The target is a CRM domain-containing protein from a Gammaproteobacteria bacterium.

Target sequence: MFKKNAQKKYLRKLGHKLKPVVFIGNSGLSESVLKELFSTINHHELIKIKIKASNRIIRDQIIDEICKKTATQLVTQIGGIALIYKKNPETPKIKLPK

Starting binder sequence: QSREELLFLAWRIINKLPQEQAVEIIDLAEEVGDDEFARVIERAIPPTYETIVRLLKEAKAEKEARENQ

Predicted complex (target, then binder):
């Protein structure tokens, strides 16, 4: 959870031009998808995801599952697009404002 | 157009805007919520930054007025 609105706004700014990773279907998260997400978030710390699902409830459940399983924080969600963040403590790339 | 299609359209508009304008719209959209943001996008004629922000600020003010009653 972000403690300051400034950190959240900073991440939105950084994430504005990111190309989303697209997930299709209602089947949830496979092990291979999770491995890809872990690798991508550890490398970039901030990623944008696009969820295509049959309805809003399933879509939001998938986004929540992604955040829980990857231990990422939700920065922004509007519809089926979400921006998520996780600091890489070993090789940090993004310095959040105080 | 369904709400989901309107929200994807909203993202197409946002993605073409300068960073500061895009962030402003995203901040306002989060405050009013997906349903109201979709309605704003549907009504924005023309669908410009200025029109969308004006309608979002009106929606925010209406929401705040209801919450203060």

All structures and outcomes here are computed: each verdict rests on a prediction of the interface, with no laboratory measurement.

## Step 1: positions 29 and 34

Problem: The starting minibinder is the first parent, meaning the best design so far. How does it respond to A29Y+D34M, in helices 2 and 3?

Solution: The variant is predicted to bind far more weakly and is discarded. In the parent, A29 only grazes target I78, while D34 rests against I78 and hydrogen-bonds to the backbone of target G79. Methionine cannot make that side-chain bond, and tyrosine needs much more room than alanine. Either could matter, but the variant has no reliable placement on the target to examine.

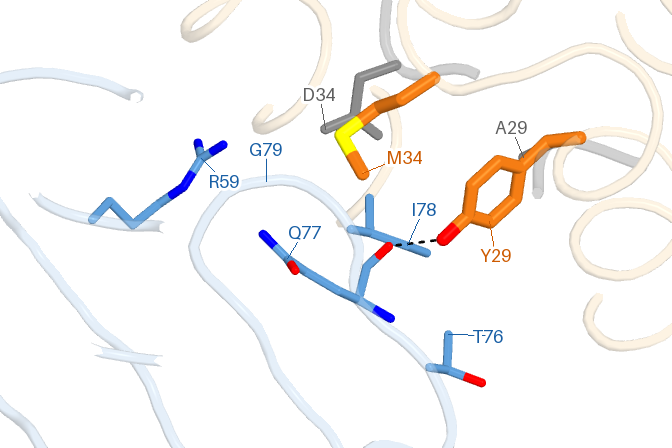
A29Y+D34M near target R59, I78 and G79, with old side chains gray, new ones orange and target residues blue. Each close-up shows one of several predicted models, with close polar atoms joined by dashes; some don't hold up in repeat predictions, and the text doesn't count them.

## Step 2: positions 15 and 22

Problem: What comes of N15H+A22R, in helices 1 and 2?

Solution: This is a much poorer predicted binder. The parent's N15 lightly brushes target H16 and K17, and its A22 sits against H16. A long, positive arginine may fit badly in an alanine's space on this basic surface. The modelled complex is too uncertain to confirm that or to separate the swaps.

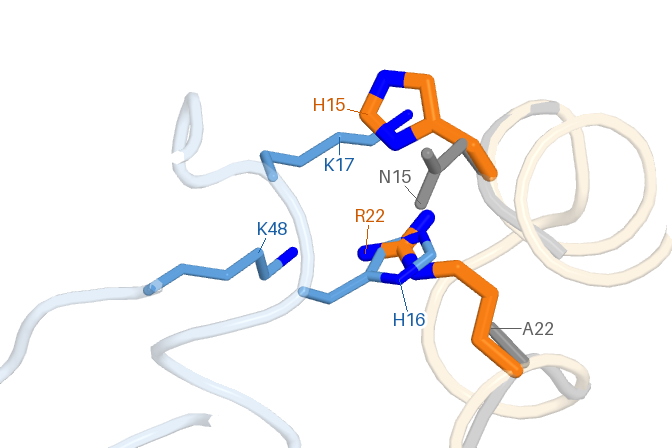
N15H+A22R, laid onto the parent's pose, near target H16, K17 and K48.

## Step 3: positions 3 and 19

Problem: How does R3Y+Q19E, early in helices 1 and 2, compare with the parent?

Solution: It is predicted to weaken binding. Y3 still lies against target R56, without the like-charge pairing that R3 has. E19 keeps contact with target H16 but loses Q19's packing on target K13 and its hydrogen bond to that residue's backbone. Those losses may outweigh the relief from repulsion, though neither swap is tried alone.

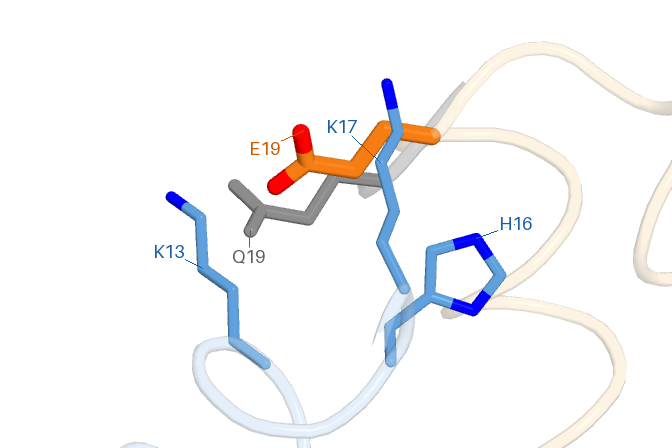
Q19E beside target K13, H16 and K17.

## Step 4: position 30

Problem: What happens when E30D shortens an acid in helix 2?

Solution: The result is inferior by the score, so the parent stays. D30 retains the salt bridges to target K8 and R12 and also packs against R12. Farther away, binder F8 leaves target K50 and I81, and binder L17 loses its backbone hydrogen bond to target H16. The shorter acid may shift how this parent sits, since the local contacts do not explain the decline.

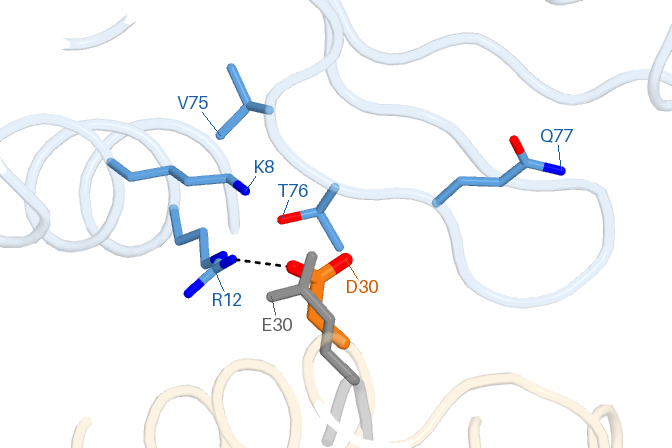
E30D with target K8 and R12.

## Step 5: position 34

Problem: What happens when D34E lengthens an acid in helix 3?

Solution: The variant is predicted to bind more tightly and becomes the parent. E34 gives up the contact D34 has with target I78 but keeps the hydrogen bond to the G79 backbone. It now packs against target R56 and forms salt bridges with R56 and R59, suggesting that one extra methylene brings the charge within reach of both arginines. Binder W11 also gains target T76, while binder R3 stops packing on R56.

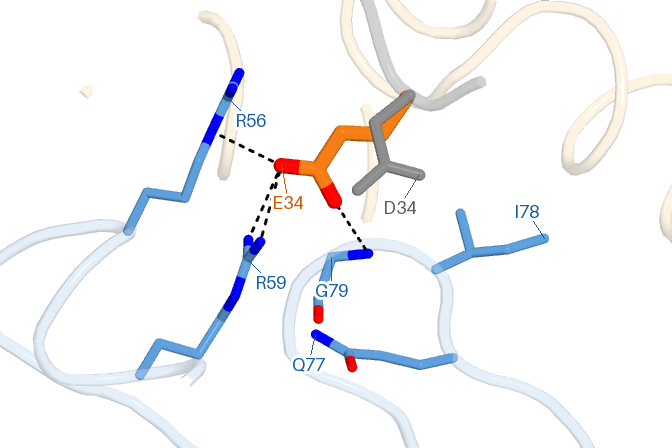
D34E among target R56, R59, I78 and G79.

## Step 6: positions 19 and 26

Problem: What does Q19P+I26M do within helix 2?

Solution: The pair is predicted to strengthen binding, and both swaps carry forward. P19 lacks glutamine's hydrogen bond but still lies against target K13 and H16, and proline is often comfortable at the start of a helix. I26 touches target R12 and I78, whereas the longer, flexible M26 spans R12, H16 and T76.

Binder L7, W11 and I14 gain contact with target I78, K48 and H16, respectively. Binder F8 loses target G80, and E34 loses its bond to G79. Broader packing plausibly explains the gain, but the credit cannot be divided between the swaps.

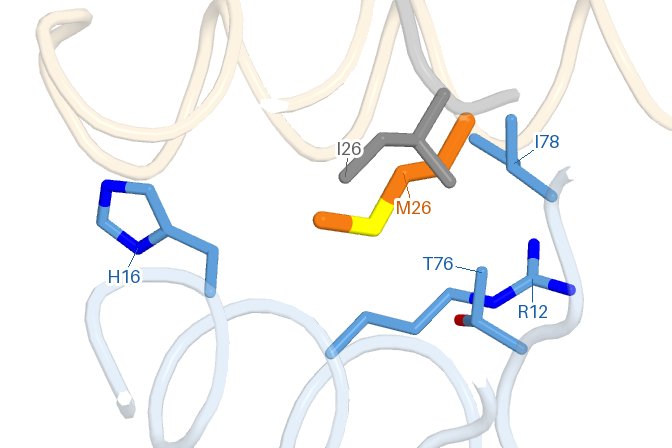
I26M among target R12, H16, T76 and I78.

## Step 7: position 26

Problem: How does the design fare with an acid in the middle of helix 2, through M26D?

Solution: It is expected to be a far weaker binder. D26 touches target R12 alone, losing methionine's reach to H16 and T76. Binder L7 parts from target I78, and W11 trades target K48 and T76 for P20. Even beside an arginine, a short charged group seems a poor substitute for nonpolar packing.

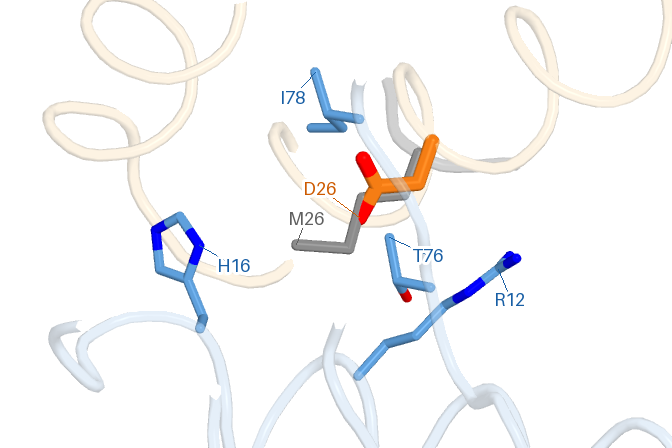
M26D near target R12, H16 and T76.

## Step 8: positions 4 and 7

Problem: What follows from E4Q+L7N, which puts two amides in helix 1?

Solution: The variant is a poorer predicted binder than the parent. E4 forms a salt bridge with target R59, while neutral Q4 finds no lasting partner. N7 touches target I78 and G79 as L7 does, but offers a polar group to a largely nonpolar spot. Either change could account for the drop.

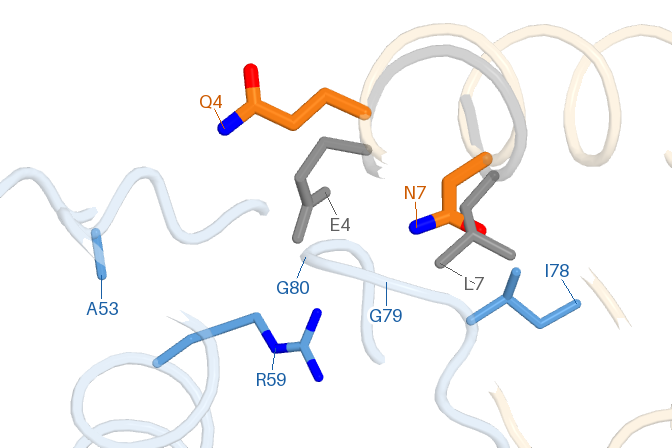
E4Q+L7N near target R59, I78 and G79.

## Step 9: positions 4 and 14

Problem: How does E4R+I14V, also in helix 1, turn out?

Solution: It is predicted to weaken binding greatly. R4 replaces the salt bridge to target R59 with a hydrogen bond to the backbone of target S54. The smaller V14 touches target I78 instead of H16. Binder N15 gains a backbone bond to target K17, but L7 loses target I78 and W11 loses K48 and T76. Charge reversal and reduced bulk may both unsettle the helix's fit.

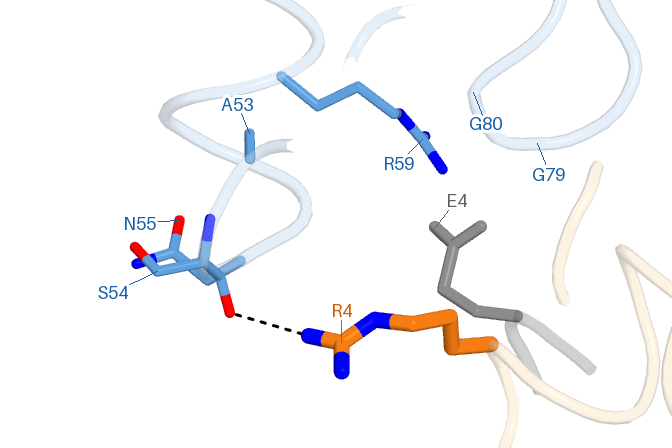
E4R near target S54 and R59.

## Step 10: positions 11 and 30

Problem: What is the effect of W11R+E30D, in helices 1 and 2?

Solution: The design is far inferior by the score. R11 preserves tryptophan's contacts with target I78 and I81, including the hydrogen bond to the I78 backbone, but misses K48 and T76. D30 pairs with target R12 but no longer K8. Binder I14 and M26 both leave target H16, and N15 loses its hydrogen bond to target K48. Removing the broad ring is a plausible cause, although E30D alone also does harm in step 4.

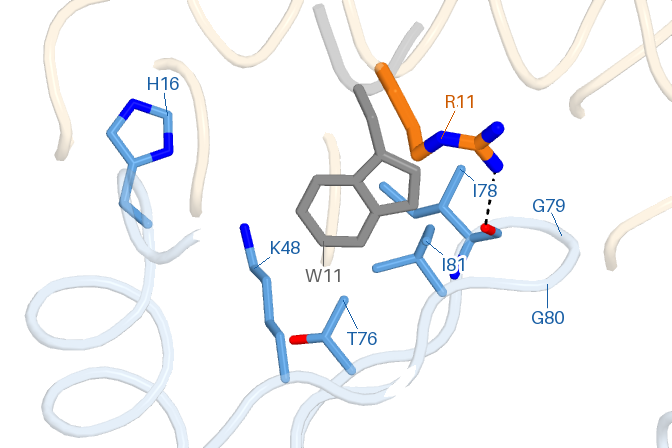
W11R among target K48, T76, I78 and I81.

## Step 11: positions 15 and 26

Problem: Where does N15E+M26W, adding an acid to helix 1 and a ring to helix 2, leave the design?

Solution: Predicted binding is much weaker. E15 forms a salt bridge with target K19 in place of N15's hydrogen bond to K48. W26 touches target R12 and I78, missing H16 and T76. Binder W11 picks up target P20 but loses T76 and both its packing and hydrogen bond at I78. The second bulky ring may be displacing the first.

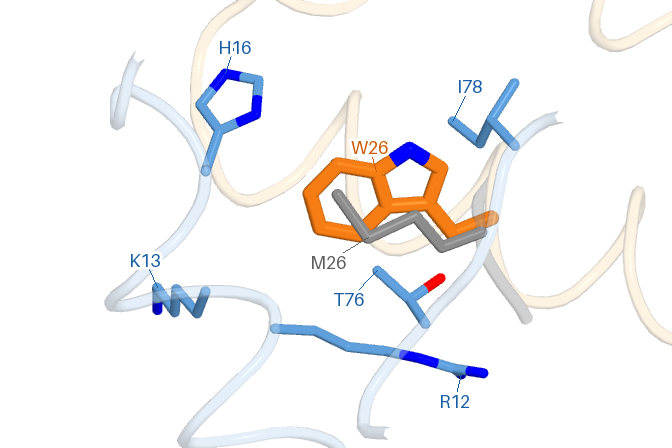
M26W among target R12, H16, T76 and I78.

## Step 12: positions 34 and 37

Problem: How does helix 3 take E34W+F37M?

Solution: The variant is expected to be a much weaker binder. Tryptophan cannot reproduce E34's salt bridges to target R56 and R59, and methionine removes the ring that F37 sets against target I78. No dependable binding arrangement emerges, so the cause stays open. As in step 1, this happens when position 34 loses its acid alongside another swap.

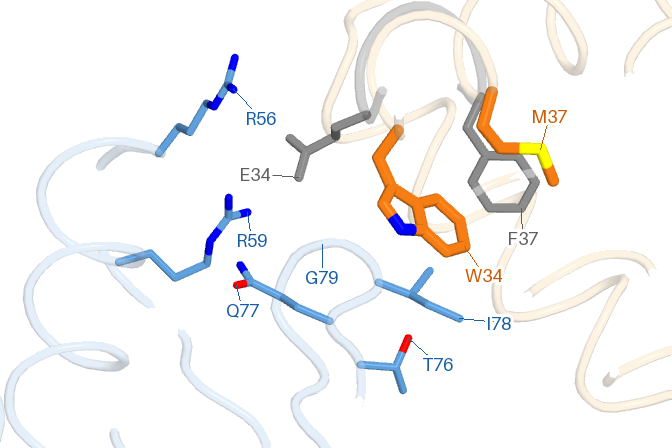
E34W+F37M near target R56, R59 and I78.

## Step 13: positions 15 and 30

Problem: What does N15E+E30D, in helices 1 and 2, do to the parent?

Solution: The combination is a better predicted binder and becomes the new parent. Where N15 hydrogen-bonds to target K48, E15 forms a salt bridge, and its backbone bonds to target K17. D30 keeps the salt bridge to target R12 but drops K8. The new charge pair may drive the gain, though this is not isolated. Both swaps appear in earlier losing variants, so their value seems to depend on the surrounding residues.

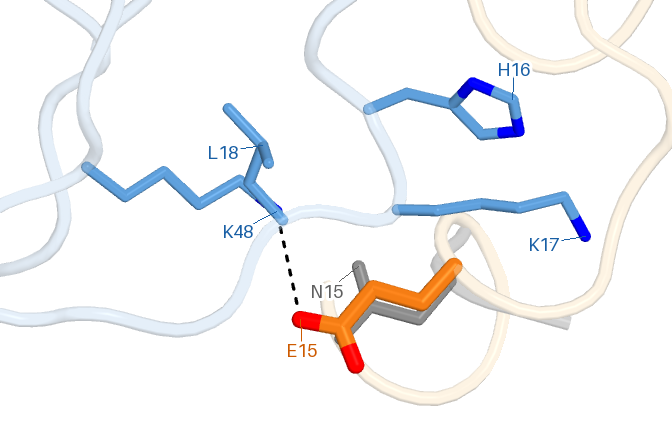
N15E beside target K17 and K48.

## Step 14: position 26

Problem: What does M26D do with E15 and D30 now in place?

Solution: Once more, the variant is predicted to bind far more weakly. D26 retains only target R12, giving up H16 and T76. Binder W11 again gains target P20 while losing K48 and T76, and its hydrogen bond to the I78 backbone also goes. The similar result on two parents suggests that M26 helps hold W11 in position.

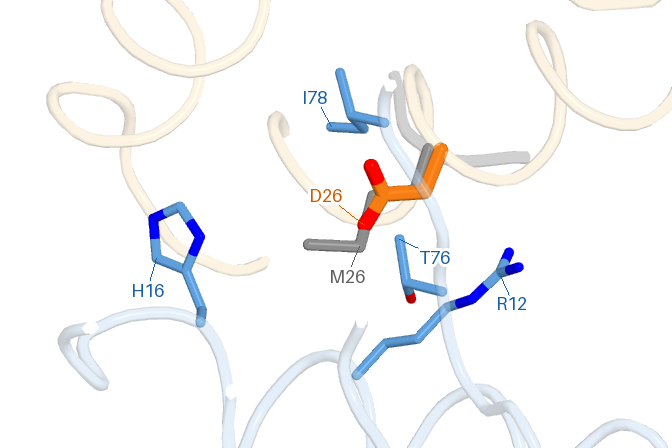
M26D with target R12, H16, T76 and I78.

## Step 15: positions 7 and 37

Problem: How does L7E+F37W, in helices 1 and 3, compare?

Solution: It is a far poorer predicted binder. E7 keeps target G79, adds a salt bridge to R59 and hydrogen-bonds to the G80 backbone, but loses leucine's contact with I78. W37 touches target I78 as F37 does. Binder E34 ends up near the like-charged target D60, E15 loses its bridge to target K48, and R3 stops packing on target R56. The new polar contacts apparently fail to offset these disturbances.

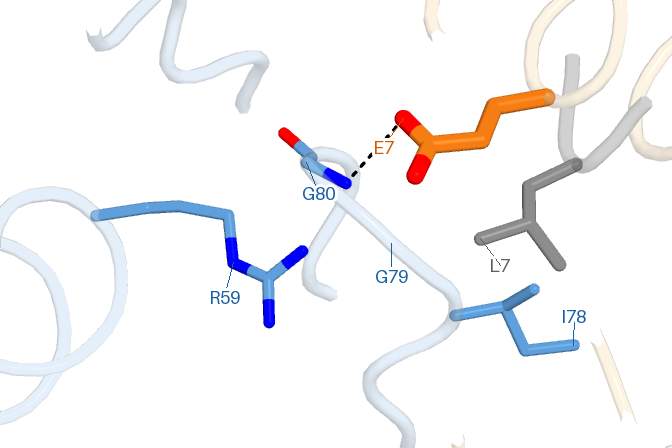
L7E near target R59, I78, G79 and G80.

## Step 16: positions 11 and 19

Problem: What results from W11I+P19Q, which shrinks a helix 1 side chain and restores the original glutamine in helix 2?

Solution: The pair is predicted to weaken binding sharply. I11 touches target I78 and I81 but reaches neither K48 nor T76, and its side chain cannot hydrogen-bond to the I78 backbone. Q19 packs against target K13 and H16 as P19 does. Binder E15 loses its bridge to target K48, and M26 leaves H16. The contacts point mainly to the missing tryptophan, though the glutamine may contribute.

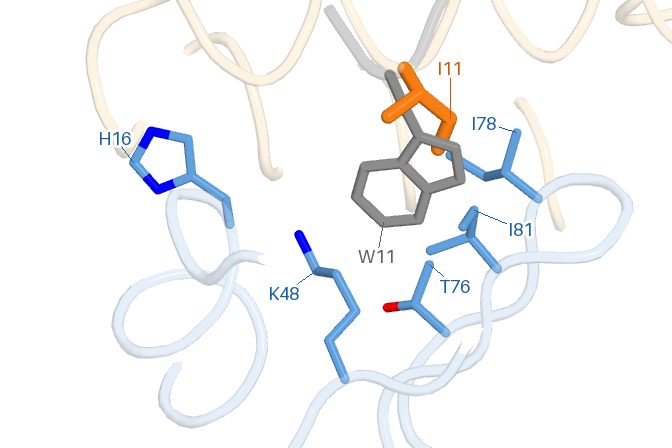
W11I among target K48, T76, I78 and I81.

## What this target wants

The best design comes from step 13 and carries N15E+Q19P+I26M+E30D+D34E. It is predicted to bind far more tightly than the starting design, and its modelled interface is confident.

Final binder sequence: QSREELLFLAWRIIEKLPPEQAVEIMDLADEVGEDEFARVIERAIPPTYETIVRLLKEAKAEKEARENQ

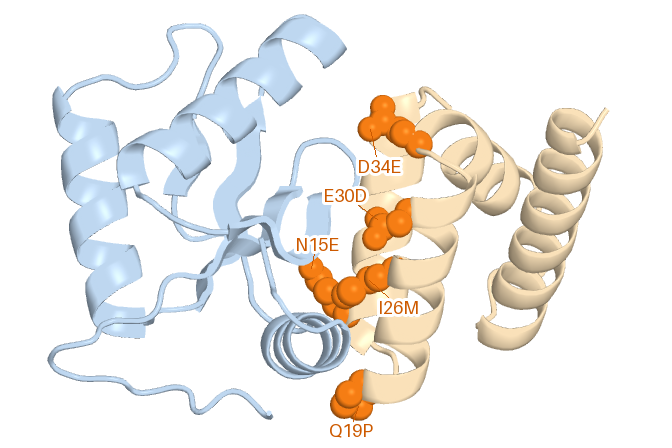
The final complex, with the target pale blue, the binder pale orange and side chains that differ from the start as orange spheres.

The predictions favor a nonpolar center. Binder W11 covers target K48, T76, I78 and I81 and donates a hydrogen bond to the I78 backbone, with L7 and F37 also against I78. Flexible M26 spans target R12, H16 and T76, while I14, P19 and the small A22 gather around H16.

Around this center, they favor acids that reach the target's basic residues: E15 for K48, D27 for K9 and R12, D30 for R12, D35 for R56, and E34 for R56 and R59. Length matters: glutamate outperforms aspartate at 34, while aspartate at 30 succeeds only in combination.

The clearest thing to avoid is aspartate at 26. Evidence from paired swaps also argues against replacing W11, tryptophan at 26, arginine at 22, polar residues at 7, and removing the acid at 4 or 34. In these models, an added salt bridge does not rescue a design whose central packing is disturbed.